# Fitting a nanobody to a Streptomyces methyltransferase

An aspartate sits in an acidic loop on this target, a class I SAM-dependent methyltransferase from Streptomyces. Around it lie glutamates, prolines, a short helix and an arginine from a nearby strand. The binder is a nanobody, edited by a script that builds each mutant on the best design so far, the incumbent. Every structure and binding outcome here comes from computation, not measurement.

Target sequence: MIIRTEYAKLYMDTQLNHSSGYFTDADMSLDSAQRAKTEAVLRSCRIRPSMRVLDIGCGWGSTARAAADAYRAEVTGITLSSEQHAYAVARETGRPAGRRVDFRLQRWEEFDEPVDRIICVNAFETFENKESFLPHCRALLPPGGVMVMLAVTAERPIFRVTPKGRVVTLGESAGFDVAVSDSLSAHYARTLELFVENLRRNRAEAVALAGEVEVDKQVAHYAQCAEFLRRGMNDMFEFVFTAR

Starting nanobody: QVQLVESGGGLVQAGGSLRLSCAVSGRTFPYLPKGWFRQAPGKEREFVATIRGAAGRTLYADSVKGRFTISRDTAKNMVFLQMNSLKIEDTALYYCAVAERLSRRGMLRPEEYNYWGQGTQVTVSS

A model of the two together, with the target as the first chain:
């Protein structure tokens, strides 16, 4: 799904994270929850200064920028969305040269440069060729290299997402040791509920940008996804892959 | 341990074709870089072709572009070199190689590869 930047601004946080936030406090704003998620993911990735970091499915660039800013990493962010790419690149012109991210409009299958760390936040779900992803990432990393992936899982194949155990098996077969978090489904459910609340609050502007049919479809979609997460039909985990 | 066994070499007339095969066994991962190199008598081992990654990205030496094609079968852990329009100067011992990771130098140099086969002889006659 291609989301226009001006439309995304109506319901995402101020850094334009389409992914889950982490709600450690009932009173957390969406902005605070998204910052907490970014900090946790980057900490799990064990980034050191001057490491090369690849953000696969980088969105509008928030995680990639945070990695460069907080860890002084050499960061490349890749996306298939021309909207996201244009926004992310434009924002780099106002940033210090030593903190700039290399944002590219590029498929993950075509990325063939060695890196030290990989980040993939709520993008794996969208890949057509999921079985090739982890083997591809292994080839980019040295032994001891780390990849952090935040991904929705489901045990039932009807949702076209990978079961938790299958993600683990794919990672181990590809040459990783795999660690999995406790369930994060409640965090994503809350994130999606806030997206729905924001779209409803900004409905007139959303309709002006995308039309009534598309707005209603997207609100229904996010609400349904949140419900499935709350009922345990889908789940979400952080996977930490360490290259063997 | 990783073992590489090349096959398919032989004697062929100039303008002819050969297909080299390399079977890779042992602990490897399917998208690691694989390459073909060749060495003529009295010369250094030189790059011919490489393939890597999920997209199967390839690079070729200028001397073989348009005539040679590298390919692979990741399920069978094999890599191939189709050689068409062979020339006398293609005469060499051809080596298959596998690396443990991608390098920044494009996989064009022998030192970027960790495992090597014994080679298969290709002889092109006039």

Residues are numbered sequentially along each chain, not by an antibody scheme. Initially, the nanobody's CDR1 meets the target around Ser132 to Ala139, CDR2 reaches that aspartate, Asp112, and CDR3 lies near Pro114 and Pro142. Both chains have an Arg52.

## Leu102Phe+Ser103Ala

In silico, the affinity of Leu102Phe+Ser103Ala is on par with the starting design. In CDR3, the phenylalanine keeps the leucine's contact with target Asp112 and its backbone hydrogen bond to Ala139, but trades Glu113 and Pro114 for side contacts with Ala139 and Leu140. Residue 103 only grazes target Pro114 either way. This looks like an even exchange, and the starting design stays.

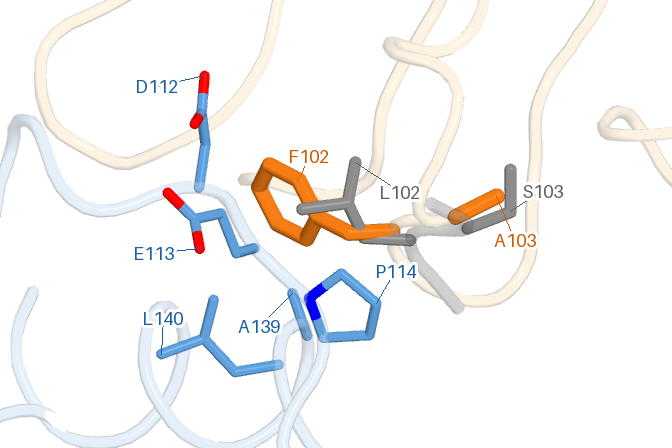
Leu102Phe+Ser103Ala near target Asp112, Pro114 and Leu140, with old side chains gray, new ones orange and target residues blue. Only one of the repeated predictions is pictured each time, with dashes for its possible hydrogen bonds; only those that persist from model to model count as bonds in the text.

## Arg104Asp

What Arg104Asp does to predicted binding is strengthen it. The original CDR3 arginine forms a salt bridge with target Glu74 and touches Pro114, but it also presses against the target's Arg52, another positive charge. Aspartate gives up the Glu74 bridge and pairs with that arginine instead. Turning repulsion into attraction probably explains the gain, and this mutant becomes the incumbent.

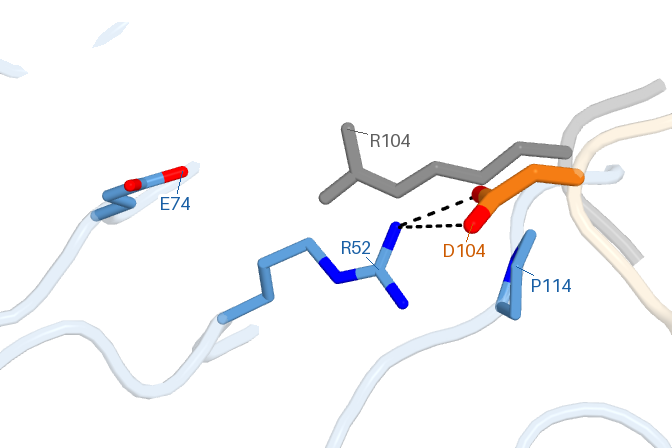
Arg104Asp with target Arg52, Glu74 and Pro114.

## Ala55Gly

Next is Ala55Gly, and the predicted call is reduced binding. The CDR2 alanine rests against target Glu109, whereas glycine makes a backbone hydrogen bond to it. That trade does not by itself explain the decline. Alanine stays.

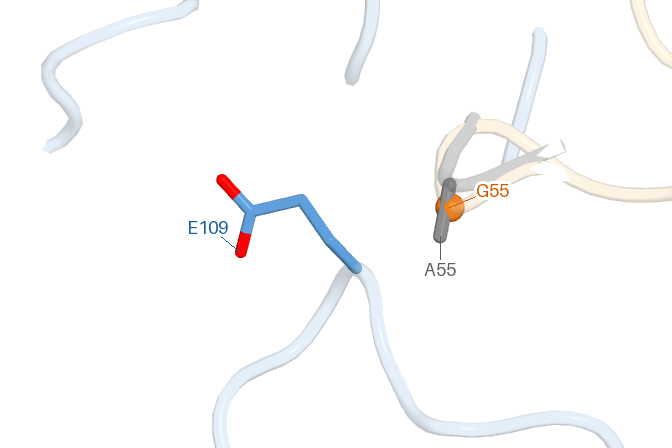
Ala55Gly beside target Glu109.

## Arg52Tyr+Leu102Ala

In terms of predicted binding, Arg52Tyr+Leu102Ala is a long step backward from the incumbent. The mutant cannot be placed reliably on the target, so its contacts are unknown. Tyrosine lacks the charge that the nanobody's Arg52 offers target Asp112, and alanine has less surface than leucine to lay along Asp112 to Pro114. Either loss could matter, and neither substitution is kept.

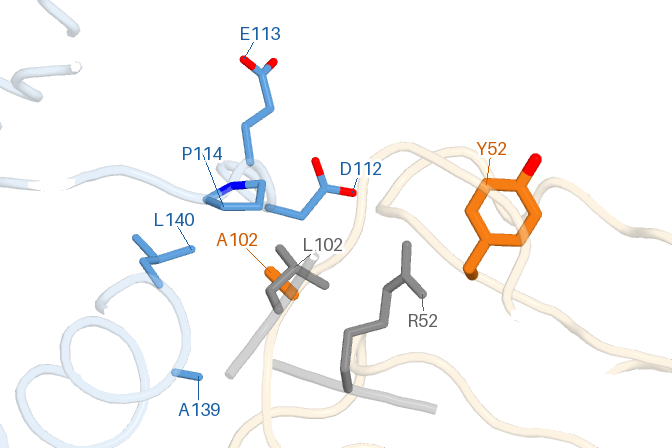
Arg52Tyr+Leu102Ala with target Asp112, Glu113, Pro114, Ala139 and Leu140.

## Phe29Gln+Arg52Ile

What Phe29Gln+Arg52Ile does, basically, is reduce modelled binding. In CDR1, phenylalanine lies against target Ala174 and Gly175; glutamine keeps Ala174 and hydrogen-bonds to the Ser173 backbone. In CDR2, isoleucine merely brushes target Asp112, where arginine made a salt bridge. The missing bridge is a plausible cause, since both mutants lacking that arginine fall back, but each carries a second substitution. The incumbent holds.

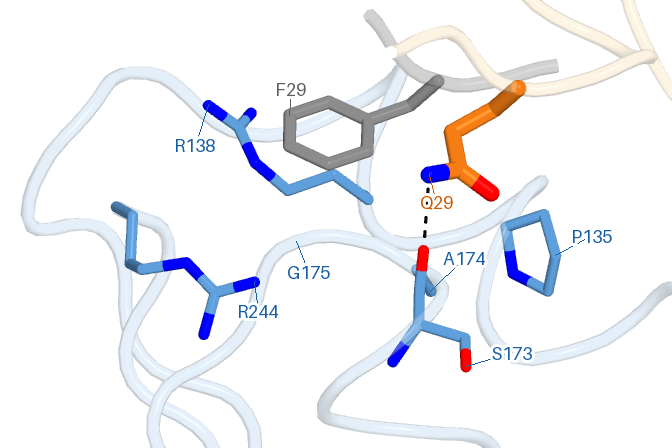
Phe29Gln near target Ser173, Ala174 and Gly175.

## Gly53Ile

The binder is changed by Gly53Ile, and what follows for predicted binding is severe impairment. This CDR2 glycine makes only slight contact with target His136, and the mutant yields no trustworthy complex. A branched side chain may not fit here, or the loop may need a backbone shape that glycine adopts easily. Glycine stays.

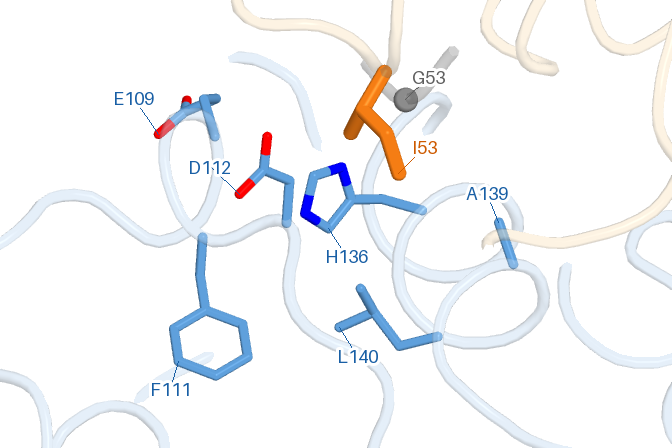
Gly53Ile among target Glu109, Asp112, His136 and Ala139.

## Ala55Asp+Asp104Gly

In silico, the affinity of Ala55Asp+Asp104Gly declines sharply relative to the incumbent. No binding arrangement emerges with confidence. Judging from the incumbent, the new aspartate would put negative charge beside target Glu109, while the glycine would remove the salt bridge to target Arg52. Their effects cannot be separated, and both are dropped.

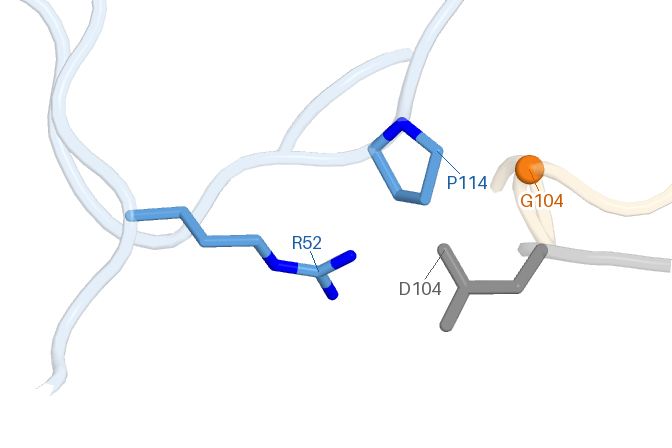
Asp104Gly laid onto the earlier design's pose, with target Arg52 and Pro114.

## Phe29Asn+Leu102Pro

What Phe29Asn+Leu102Pro does to computed binding is strengthen it. Asparagine leaves the phenylalanine's spot on target Ala174 and Gly175 and hydrogen-bonds to the backbone of Pro135. Proline keeps the leucine's contacts with target Asp112, Glu113 and Pro114 and adds Leu140. It loses the backbone hydrogen bond to Ala139, but its ring may steady CDR3.

Elsewhere, the nanobody's Ala54 and Ala55 gain contacts with target Glu109 and Glu110, and its Arg27 no longer sits near the like-charged target Arg244. Neither substitution can take sole credit, and both enter the new incumbent alongside Arg104Asp.

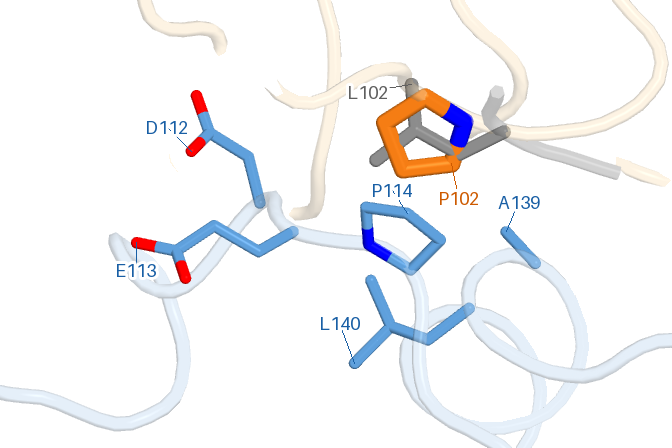
Leu102Pro with target Asp112, Glu113, Pro114, Ala139 and Leu140.

## Arg57Pro

For Arg57Pro, the predicted call is weaker binding. This CDR2 arginine lies against target Glu110 and Asp112, hydrogen-bonding to the backbone of the first and forming a salt bridge with the second. Proline manages only a faint touch on Asp112. The acidic patch seems to favor a long, positive side chain, though proline may also distort the backbone. Arginine stays.

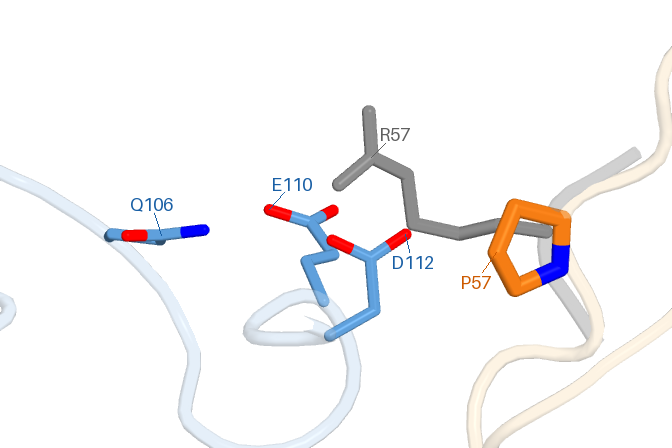
Arg57Pro with target Gln106, Glu110 and Asp112.

## Arg101Lys

In terms of predicted binding, Arg101Lys is a large step backward from the incumbent. The CDR3 arginine nestles against target Pro114, Leu141 and Pro142 and hydrogen-bonds to the backbones of Val115 and Leu140. Lysine loses all of this and just skims Ala139, while the nanobody's Asp104 loses its contact with target Pro114.

Since the charge is unchanged, the likely requirement is arginine's flat guanidinium group, which can donate hydrogen bonds in several directions. The incumbent is retained.

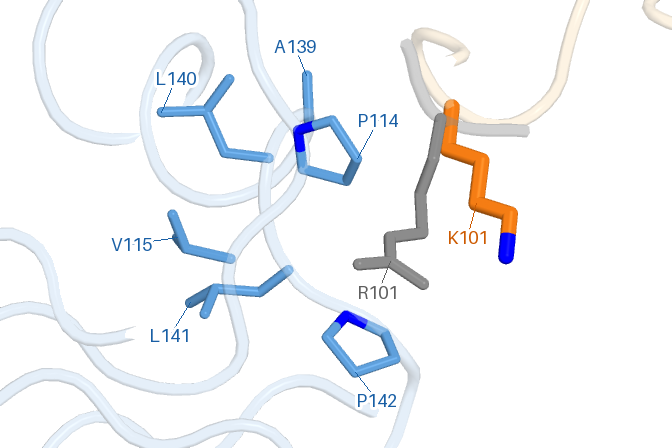
Arg101Lys with target Pro114, Val115, Leu140, Leu141 and Pro142.

## Ala55Gly on the current incumbent

What Ala55Gly does here, basically, is leave modelled binding as it was. Glycine keeps the backbone hydrogen bond to target Glu109 but gives up the alanine's other contacts with Glu109 and Glu110. The nanobody's Arg57 also lets go of Glu110. The contacts do not explain why this substitution was costly earlier and is neutral now. Alanine stays.

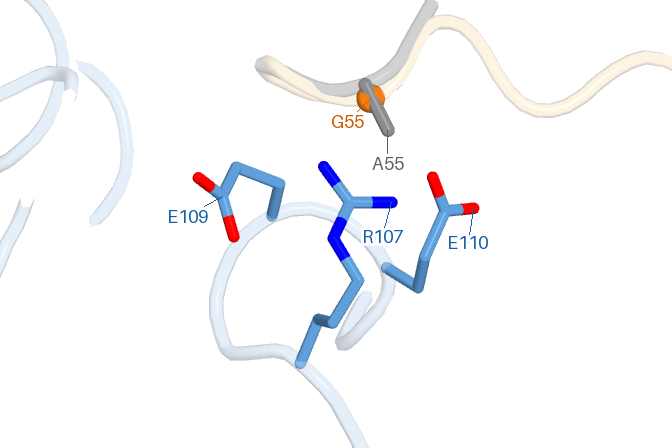
Ala55Gly with target Arg107, Glu109 and Glu110.

## Tyr31Leu+Leu32Phe

Tyr31Leu+Leu32Phe changes CDR1, and what follows for predicted binding is heavy impairment. The tyrosine hydrogen-bonds to target Ser132 and rests on Ser132 and Pro135; its leucine replacement contacts His136 and Ala139 instead. Residue 32 moves from target Ala139 to Arg138. CDR2 loosens too, losing contacts with target Trp108, Glu109 and Asp112. The pair may shift how the nanobody sits on the helix, and it is discarded.

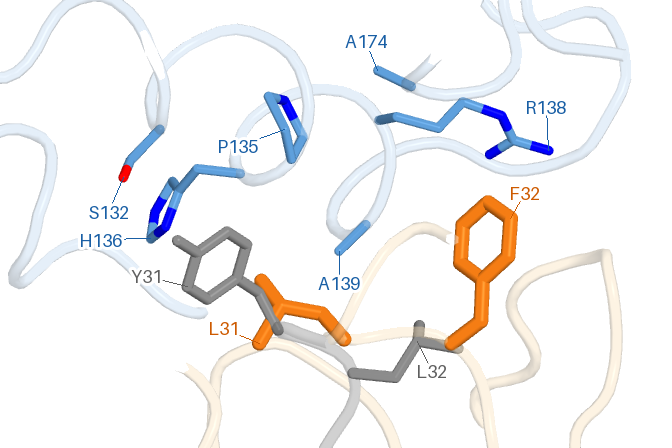
Tyr31Leu+Leu32Phe with target Ser132, Pro135, His136, Arg138 and Ala139.

## Asn29Leu+Arg101Met

In silico, the affinity of Asn29Leu+Arg101Met falls far below the incumbent's. The modelled complex is too uncertain to read. Leucine's side chain cannot reproduce the asparagine's hydrogen bond to target Pro135, nor can methionine's replace the arginine's bonds to Val115 and Leu140. Given the lysine result, losing Arg101 could be enough, though position 29 may contribute. Neither is kept.

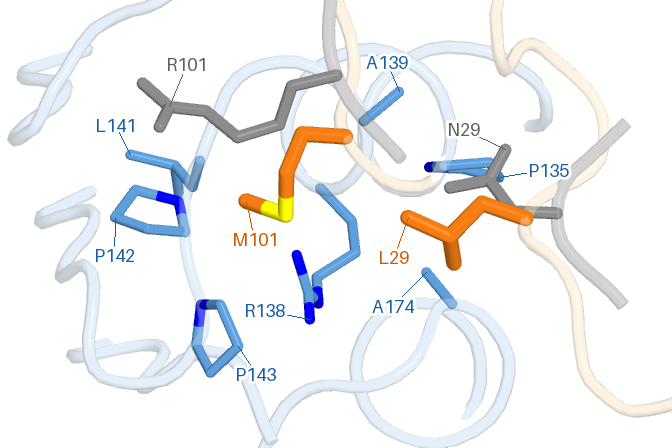
Asn29Leu+Arg101Met laid onto the earlier design's pose, near target Pro135, Leu141 and Pro142.

## Arg101Leu+Asp104Gln

What Arg101Leu+Asp104Gln does to predicted binding is weaken it greatly. Again there is no dependable pose. Leucine removes the guanidinium that reaches the target backbone, and neutral glutamine cannot form a salt bridge with target Arg52. Any relief from the like charges of nanobody Asp104 and target Glu113 appears insufficient. The incumbent stands.

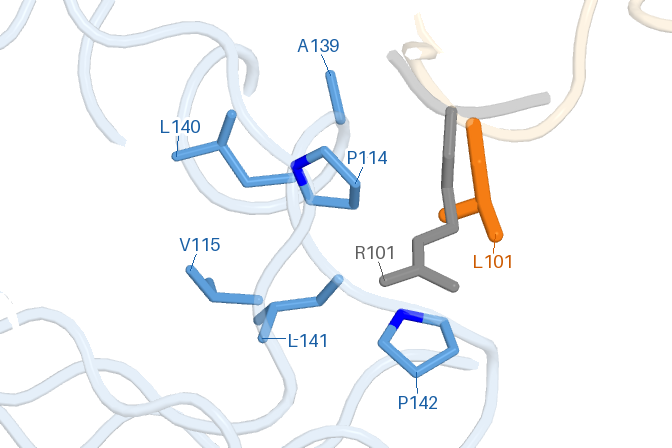
Arg101Leu with target Pro114, Val115, Leu140, Leu141 and Pro142.

## Leu32Lys

For Leu32Lys, the predicted call is essentially no change in binding. The CDR1 leucine leans on target Ala139, which lysine hardly reaches. The nanobody's Pro102 also loses target Pro114, and its Arg27 again approaches target Arg244. These changes appear tolerable, suggesting that the leucine contributes little, but with no gain the incumbent remains.

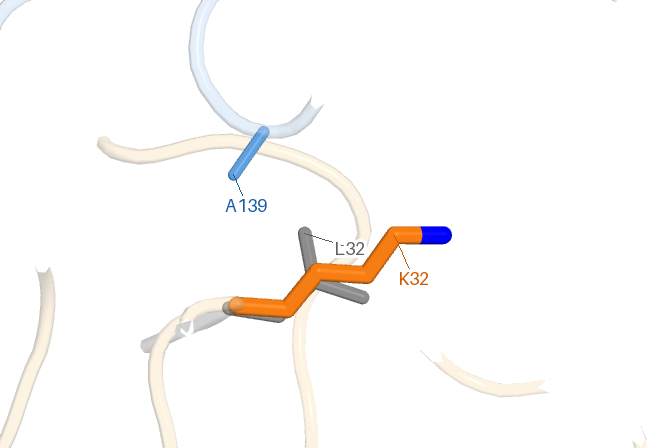
Leu32Lys beside target Ala139.

## What this target wants

The best design carries Phe29Asn+Leu102Pro+Arg104Asp. It has a confidently modelled interface and is predicted to bind far better than the start.

Final nanobody: QVQLVESGGGLVQAGGSLRLSCAVSGRTNPYLPKGWFRQAPGKEREFVATIRGAAGRTLYADSVKGRFTISRDTAKNMVFLQMNSLKIEDTALYYCAVAERPSDRGMLRPEEYNYWGQGTQVTVSS

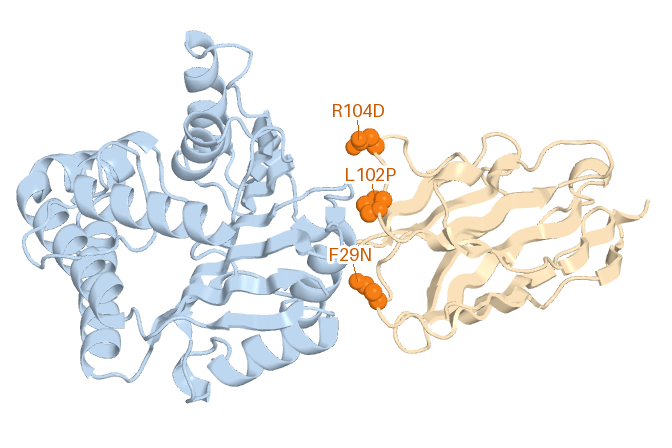
The whole final complex, target pale blue and nanobody pale orange, with side chains that differ from the start as orange spheres.

The predictions favor charges matched to each part of the site. The nanobody's Arg57 and Arg52 pair with target Asp112, with firmer evidence for Arg57, which was changed alone. Position 104 does better with aspartate than arginine, as it faces the target's Arg52. Position 101 appears to need arginine itself, bonded to the backbone of target Val115 and Leu140.

Around these anchors, the models favor glycine at 53, a small uncharged residue at 55, and Asn29 together with Pro102. Tyr31, against target Ser132 and Pro135, looks worth keeping, although it was never changed alone. Position 32 tolerates lysine as well as leucine.

The predictions argue against bulk at 53, positive charge at 104, stripping the arginines from CDR2, and treating lysine as a stand-in for Arg101.